The target was a nitrite reductase/ring-hydroxylating ferredoxin subunit from Algoriphagus, or possibly one domain of it. Its site comprised an exposed strand edge, a neighbouring strand, a short helix and the adjoining loops.

Target sequence: MGTFTLGKSRGQVLDMIPEWTINKIHVGEQVIALVRIDVNFHAFQTECPHRGTSLIHGSLTDDCEIICPLHYYRFDLKTVAGKVGSCGDLKIYDTELTDEGLKIFILSV

Starting minibinder, 69 residues: NDEEVVLRIEPGMSDEEYDRIFREFLRIRRRFRRRRRRRRRRRLRFRIILVQYIQNEDGRMRRVSITFN

Co-folded model of the target and the binder:
């Protein structure tokens, strides 16, 4: 388990991560996705819970949902529960935007 | 065809060196977005990889990289 911080300040992180983009982060052997909407950051697993399709190639809705590109399952990034055609919960990692950067909390080592 | 630009933030790098790397990152990203808008006949895909080192709770360094499309 670990915590890491992107950037060195709030402003720098906002400049680093464009809104409405799905960004892939490798943390050692782990891979996660990061999405920014306004000043809110959503970190989540890259594999769709249904068949393991990469969500990096998915789509974002105006309601802060990630759509799996294979079968179009929707996952609310503000909660852990799937919505349409749910096949399981999407693992979401906590984030905290601070004056020293964006903290991302990863549960395993 | 994919083209990659890798920017590295090394352990122990000064704040000035970090700021220089970050400004270079922003410059490259602006250039990619302009070229993408203007070059419809030939699609260029650029990948920017920002590599950073972090310290684990046990004191060991861990490499973190983020890919921007």
């Amino acid at each position: 388990m670990g915590t890491f911080t992107l950037g060195k300040s709030r402003g720098q992180v906002l400049d680093m991560i464009p809104e409405w983009t799905i960004n892939k982060i490798h943390v050692g052997e782990q891979v996660i996705a990061l999405v920014r909407i306004d000043v809110n950051f959503h970190a989540f697993q890259t594999e769709c819970p249904h068949r393991g399709t990469s969500l990096i190639h998915g789509s974002l809705t105006d309601d802060c949902e990630i759509i799996c590109p294979l079968h179009y399952y929707r996952f609310d990034l503000k909660t852990v529960a799937g919505k349409v055609g749910s096949c399981g919960d999407l693992k979401i990692y906590d984030t905290e935007l601070t004056d020293e950067g964006l903290k991302i909390f990863i549960l395993s080592v | 065809n994919d083209e990659e630009v890798v920017l590295r933030i090394e352990p122990g790098m000064s704040d000035e060196e970090y700021d220089r790397i970050f400004r270079e990152f922003l410059r490259i990203r602006r250039r990619f977005r302009r070229r993408r808008r203007r070059r419809r006949r030939r699609r260029l895909r650029f990948r920017i990889i920002l590599v950073q080192y972090i310290q684990n709770e046990d004191g060991r360094m861990r490499r973190v990289s983020i890919t921007f499309n």

All structures and outcomes described here were computed, and none was measured in an experiment.

In the starting model, binder strand 3 paired with the target through backbone hydrogen bonds from Arg63, Ser65 and Thr67 to target Gly28, His26 and Lys24, respectively. Binder helix 1 lay against target Lys8, Gln12, Asp15 and Met16, while strand 2 reached target Phe4, Thr5 and Met16. Each round applied its changes to the running best, initially this design.

## Round 1: F25Y/F68Y

The F25Y/F68Y variant ranked far lower than the starting design and was dropped. Binder Phe25, in helix 1, had rested against target Met16, and Phe68, in the C-terminal loop, against target Met16 and Ile17. Each change added a hydroxyl, which can be costly to bury without a hydrogen-bond partner. The variant could not be placed reliably on the target, and this round did not separate the two effects.

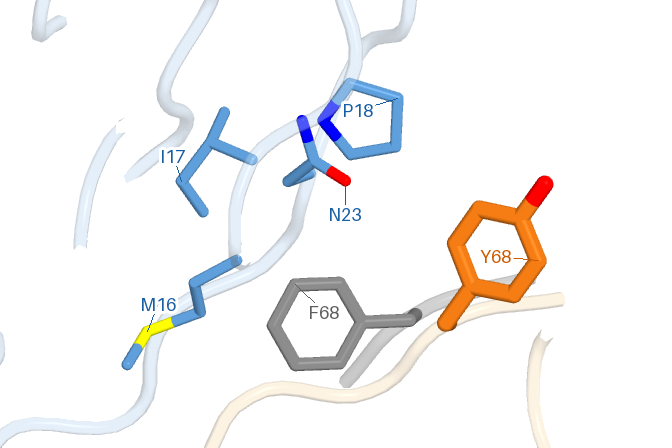
Close-up of F68Y with target Met16, Ile17, Pro18 and Asn23, showing the old side chain in gray, the new one in orange and target residues in blue. Only one of the repeated predictions is pictured each time, with dashes for its possible hydrogen bonds; the description keeps to bonds found in a majority of the models.

## Round 2: Y18L/R29S

Y18L/R29S was predicted to be deleterious and was not kept. In binder helix 1, Tyr18 had contacted target Lys8 and Gln12, hydrogen-bonding to the latter, and Arg29 had hydrogen-bonded to the backbone of target Asp15 and Met16. Leucine has no polar side-chain group, and serine lacks the reach of arginine. Lost hydrogen bonds were thus a plausible cause, although no dependable binding mode emerged to confirm this.

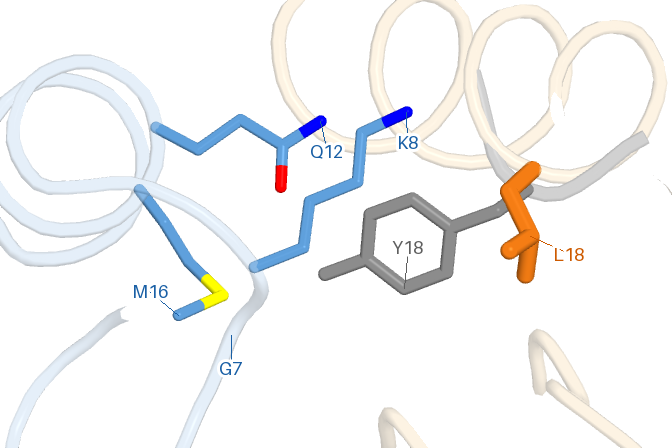
Y18L with target Gly7, Lys8, Gln12 and Met16.

## Round 3: E57D

E57D was predicted to be neutral, leaving the running best unchanged. Binder Glu57, in a loop, only grazed target Met1, and aspartate did the same. Shortening a peripheral side chain while preserving its charge apparently mattered little.

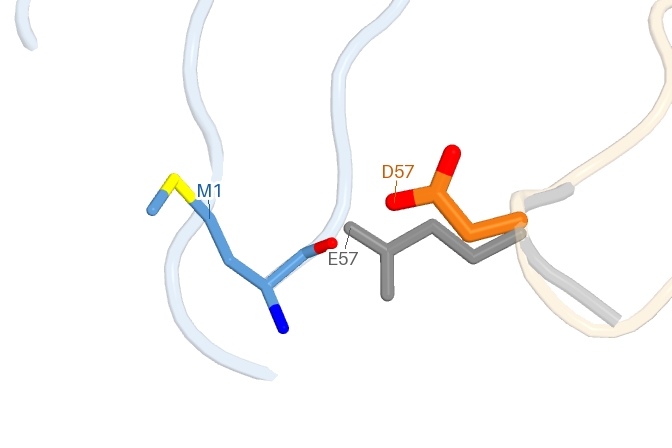
E57D beside target Met1.

## Round 4: L26V

The L26V variant underperformed in silico and was set aside. Binder Leu26, in helix 1, had leaned on target Asp15, whereas the variant's position on the target was uncertain. Valine is shorter, and its beta-branching suits helices less well, so reduced reach or a less stable helix may have been responsible.

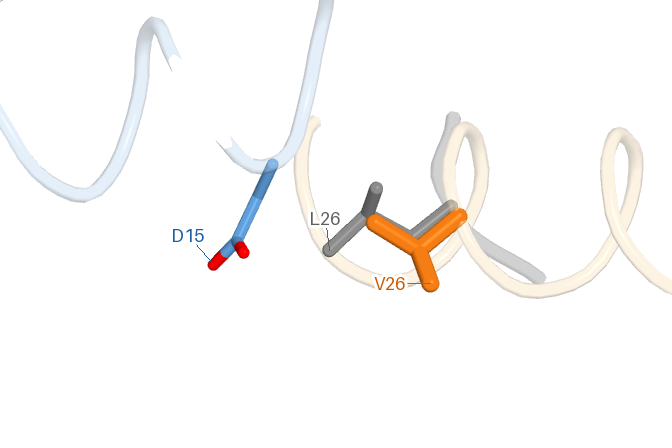
L26V beside target Asp15.

## Round 5: M13Q/S65R

M13Q/S65R ranked about level with the running best and was not adopted. Binder loop residue Met13 had brushed target Lys8, while Gln13 made no consistent contact. In binder strand 3, Arg65 kept the backbone hydrogen bond to target His26 and also lay against that residue. The added contact brought no evident net benefit in this pairing.

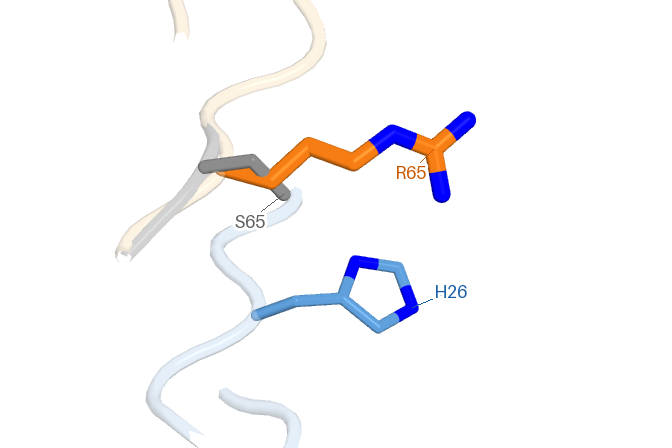
S65R beside target His26.

## Round 6: F25Y

F25Y alone produced a predicted gain and became the running best. Binder Tyr25 retained the ring's packing against target Met16 and added a hydrogen bond to its backbone, although binder Leu26 lost contact with target Asp15. The hydroxyl had apparently found a polar partner at the edge of a hydrophobic contact. This pointed to F68Y, alone or in combination, as the source of the loss in round 1.

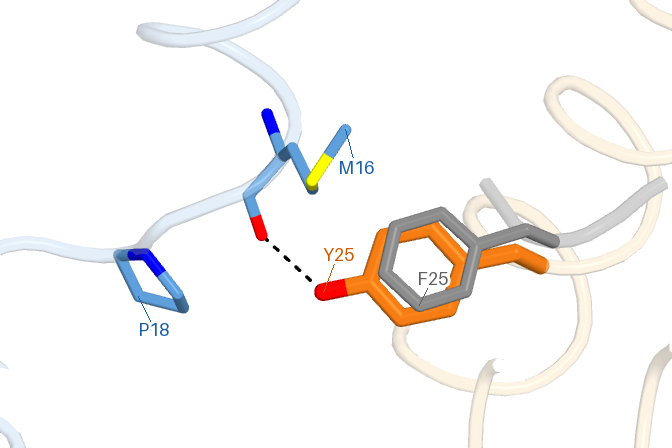
F25Y with target Met16 and Pro18.

## Round 7: R63I/I66Q

R63I/I66Q was predicted to destabilize the complex severely and was discarded. In binder strand 3, Arg63 had paired with the backbone of target Gly28, and Ile66 had nestled against target Leu6 and Ile25. A polar glutamine would probably suit those aliphatic neighbours poorly. However, the variant gave no trustworthy model of the complex, and either change could have contributed.

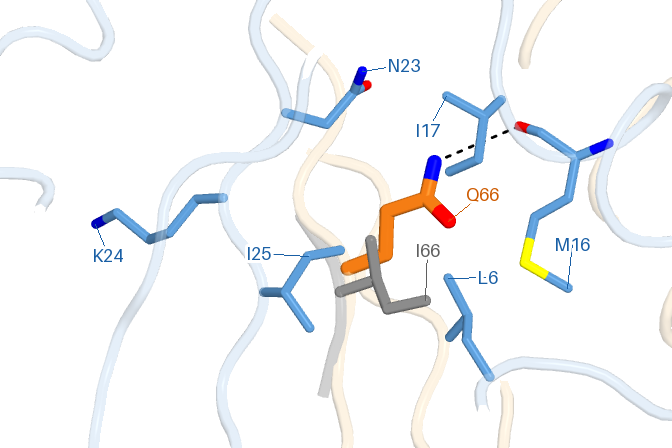
I66Q among target Leu6, Met16, Ile17, Asn23, Lys24 and Ile25.

## Round 8: Y18E/R62V

Y18E/R62V outperformed the running best in silico, and both changes were carried forward. Binder Glu18 exchanged the tyrosine's contacts with target Lys8 and Gln12 for a salt bridge to Lys8. Binder Val62 sat against target Val27, as arginine had, but offered a nonpolar side chain well suited to a strand. Elsewhere, binder Leu26 regained target Asp15 and binder Phe68 reached target Asn23. Charge pairing, strand preference or both may have helped.

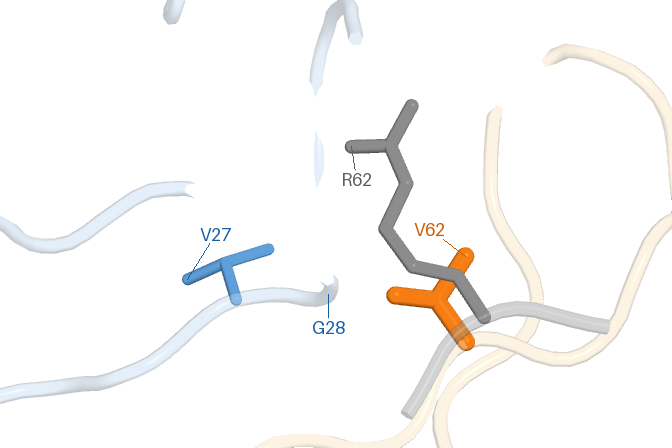
R62V with target Val27 and Gly28.

## Round 9: R63I/N69Q

R63I/N69Q gave a large predicted loss and was not retained. Binder Ile63 preserved the backbone hydrogen bond to target Gly28. At the binder's C terminus, Gln69 lightly touched target Ile56 and His57, where asparagine had made no persistent contact. Binder Asp19 gained a salt bridge to target Lys8, while binder Phe68 lost contact with target Met16. These mixed shifts did not readily explain so large a drop.

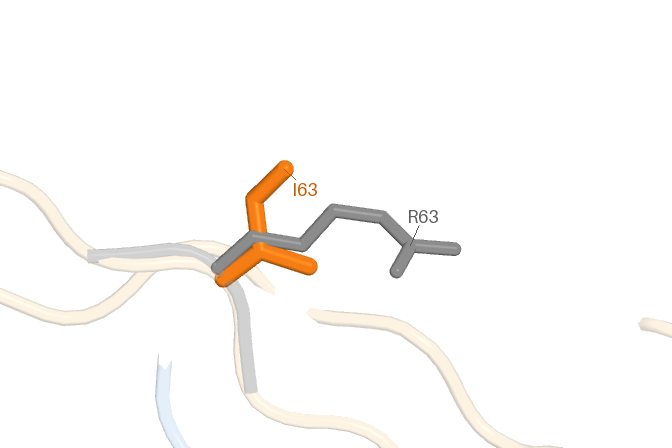
R63I, with no target residue close enough to be drawn.

## Round 10: R29K/F68R

With R29K/F68R, the design ranked far lower, so the running best stood. Binder Arg29 had hydrogen-bonded to the backbone of target Asp15 and Met16 and rested on Pro18. Binder Phe68 had contacted target Met16, Ile17, Pro18 and Asn23. No reliable arrangement was obtained for the variant. Lysine may bridge backbone carbonyls less well than arginine, and Arg68 would bring charge to a largely nonpolar patch, but neither effect was isolated.

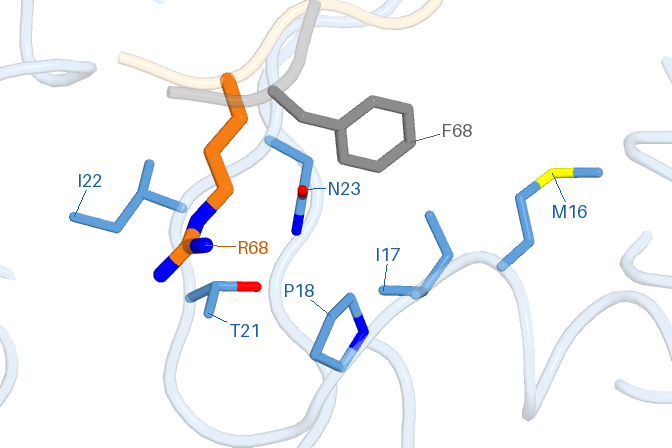
F68R with target Met16, Ile17, Pro18, Thr21, Ile22 and Asn23.

## Round 11: R63I

On its own, R63I was predicted to be strongly deleterious and was rejected. The backbone hydrogen bond from binder position 63 to target Gly28 persisted, so the contacts offered no explanation. An effect on the binder's own fold or charge was possible. This change could have sufficed for the losses in rounds 7 and 9, leaving the effects of I66Q and N69Q unresolved.

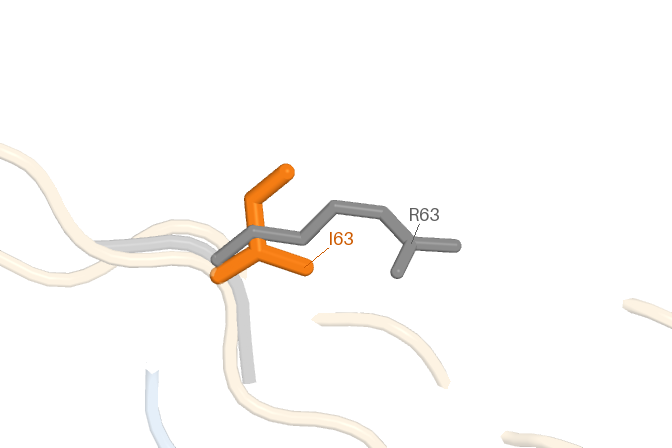
R63I on the binder, with no target residue near enough to appear.

## Round 12: I54E/F68M

I54E/F68M underperformed by a wide margin in silico and was dropped. In binder strand 2, Ile54 had contacted target Phe4 and Leu6, whereas Glu54 kept only Phe4. Binder Met68 merely skimmed target Asn23, giving up the phenylalanine's contacts with target Met16, Ile17 and Pro18. Both changes thinned the hydrophobic packing, a likely cause of the loss, though their shares were unknown.

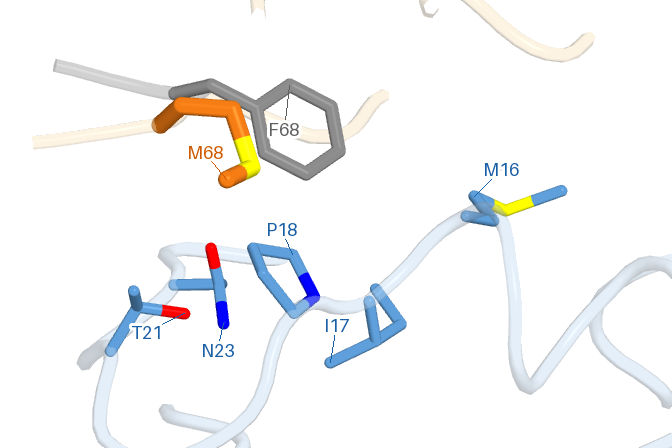
F68M with target Met16, Ile17, Pro18, Thr21 and Asn23.

## Round 13: D15E/T67I

D15E/T67I was predicted to be beneficial and became the running best. In helix 1, binder Asp15 had by then no stable target contact, and Glu15 only just reached target Lys8. In strand 3, binder Ile67 kept the backbone hydrogen bond to target Lys24 and added packing against it, plausibly along the lysine's aliphatic stem. Binder Asn69 gained a hydrogen bond to the backbone of target Ile56, while binder Phe68 lost target Ile17 and Asn23. The gain could be assigned only to the pair.

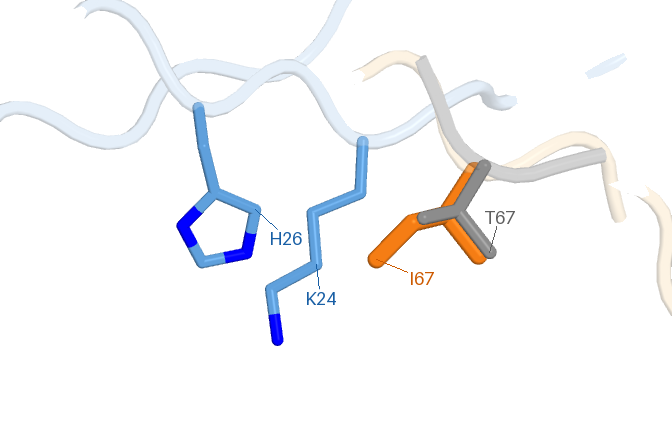
T67I with target Lys24 and His26.

## Round 14: F22L

F22L ranked lower and was not kept. Binder Phe22, in helix 1, had spanned target Gln12, Asp15 and Met16, but leucine reached only Gln12. Binder Ile54 also lost target Leu6, although binder Phe68 recovered target Ile17. The broad aromatic ring probably covered this face of the target helix better than the smaller side chain could.

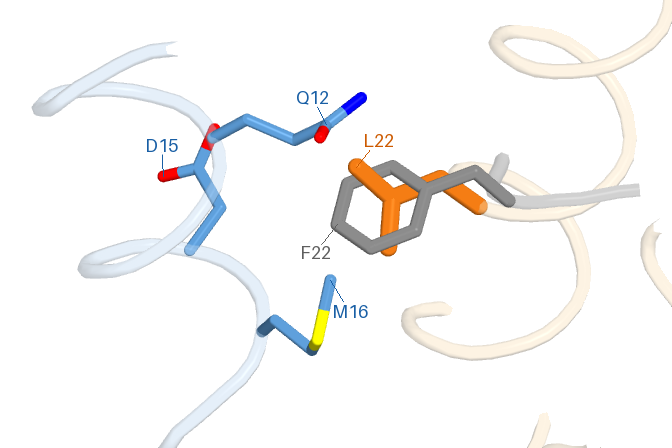
F22L with target Gln12, Asp15 and Met16.

## Round 15: Y53N/V62I

Y53N/V62I brought a predicted loss, and neither change was carried forward. Binder position 53, in strand 2, had no lasting target contact with either side chain, and binder Ile62 met target Val27 as valine had. Again, binder Ile54 lost target Leu6 while binder Phe68 gained target Ile17. Asparagine's low strand preference or isoleucine's extra bulk may have shifted the sheet, but the contacts did not settle the cause.

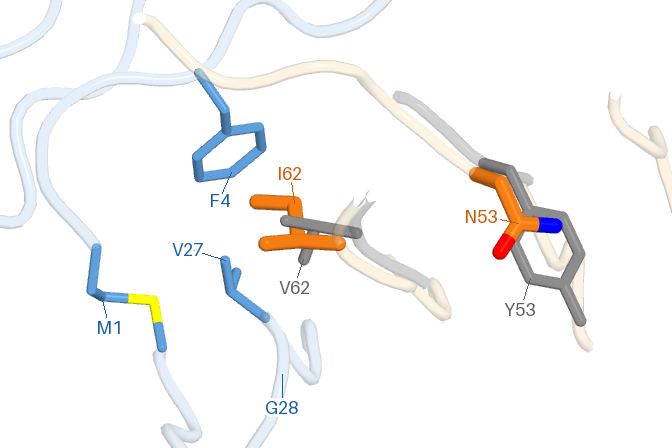
V62I and Y53N with target Met1, Phe4, Val27 and Gly28.

## Round 16: I67S

I67S was predicted to destabilize the complex greatly and was discarded. Binder Ser67 kept the backbone hydrogen bond to target Lys24 but no longer packed against it, and binder Asn69 lost its bond to target Ile56. Threonine and isoleucine, both tolerated here, are larger and beta-branched, which suggested that this position benefited from bulk and strand preference.

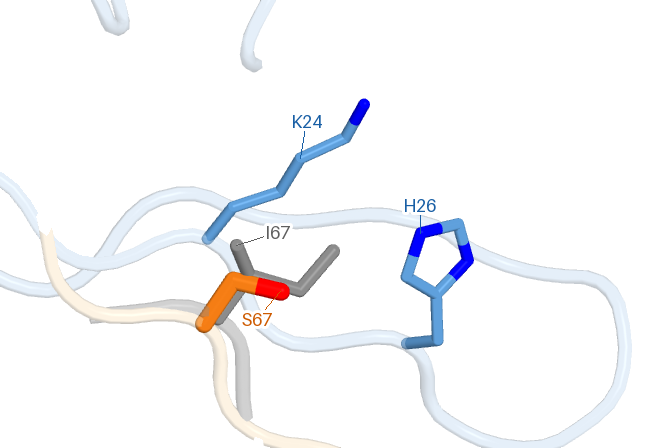
I67S with target Lys24 and His26.

## Overall best design and target preferences

The overall best design came from round 13. It carried D15E/Y18E/F25Y/R62V/T67I, ranked far higher than the start and had a confidently predicted interface.

Final sequence: NDEEVVLRIEPGMSEEEEDRIFREYLRIRRRFRRRRRRRRRRRLRFRIILVQYIQNEDGRMVRVSIIFN

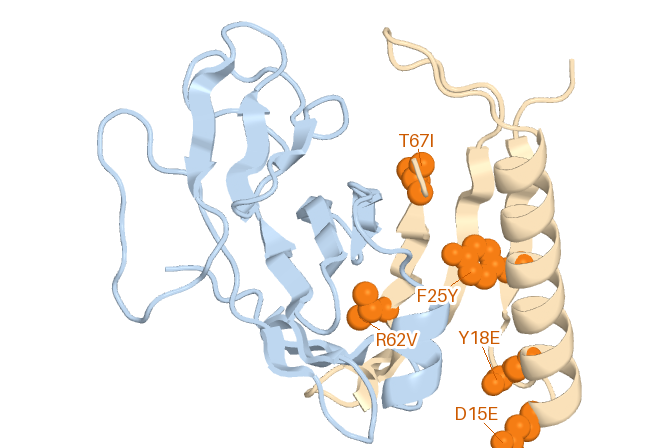
The whole final complex, with the target in pale blue, the binder in pale orange and side chains that differ from the start as orange spheres.

The predictions favored a binder strand that paired with target Gly28, His26 and Lys24 through positions 63, 65 and 67. Side chains mattered even where those backbone bonds survived: isoleucine was much preferred to serine at 67, and arginine to isoleucine at 63. Aliphatic binder residues Ile54, Val62, Val64 and Ile66 covered the nonpolar surface of target Phe4, Leu6, Ile25 and Val27.

Around target Met16, the favored design placed binder Leu50 and aromatic rings at 22, 25 and 68, with Tyr25 and Arg29 hydrogen-bonding to the target backbone. Binder Leu26 lay against target Asp15, and acidic binder residues at 18 and 19 paired with target Lys8.

The predictions argued against the smaller side chains tried at binder positions 22, 26 and 67, and against isoleucine at 63. Replacing binder Phe68 or Arg29, or placing polar residues at 54 or 66, was also disfavored, although only in combination with other changes.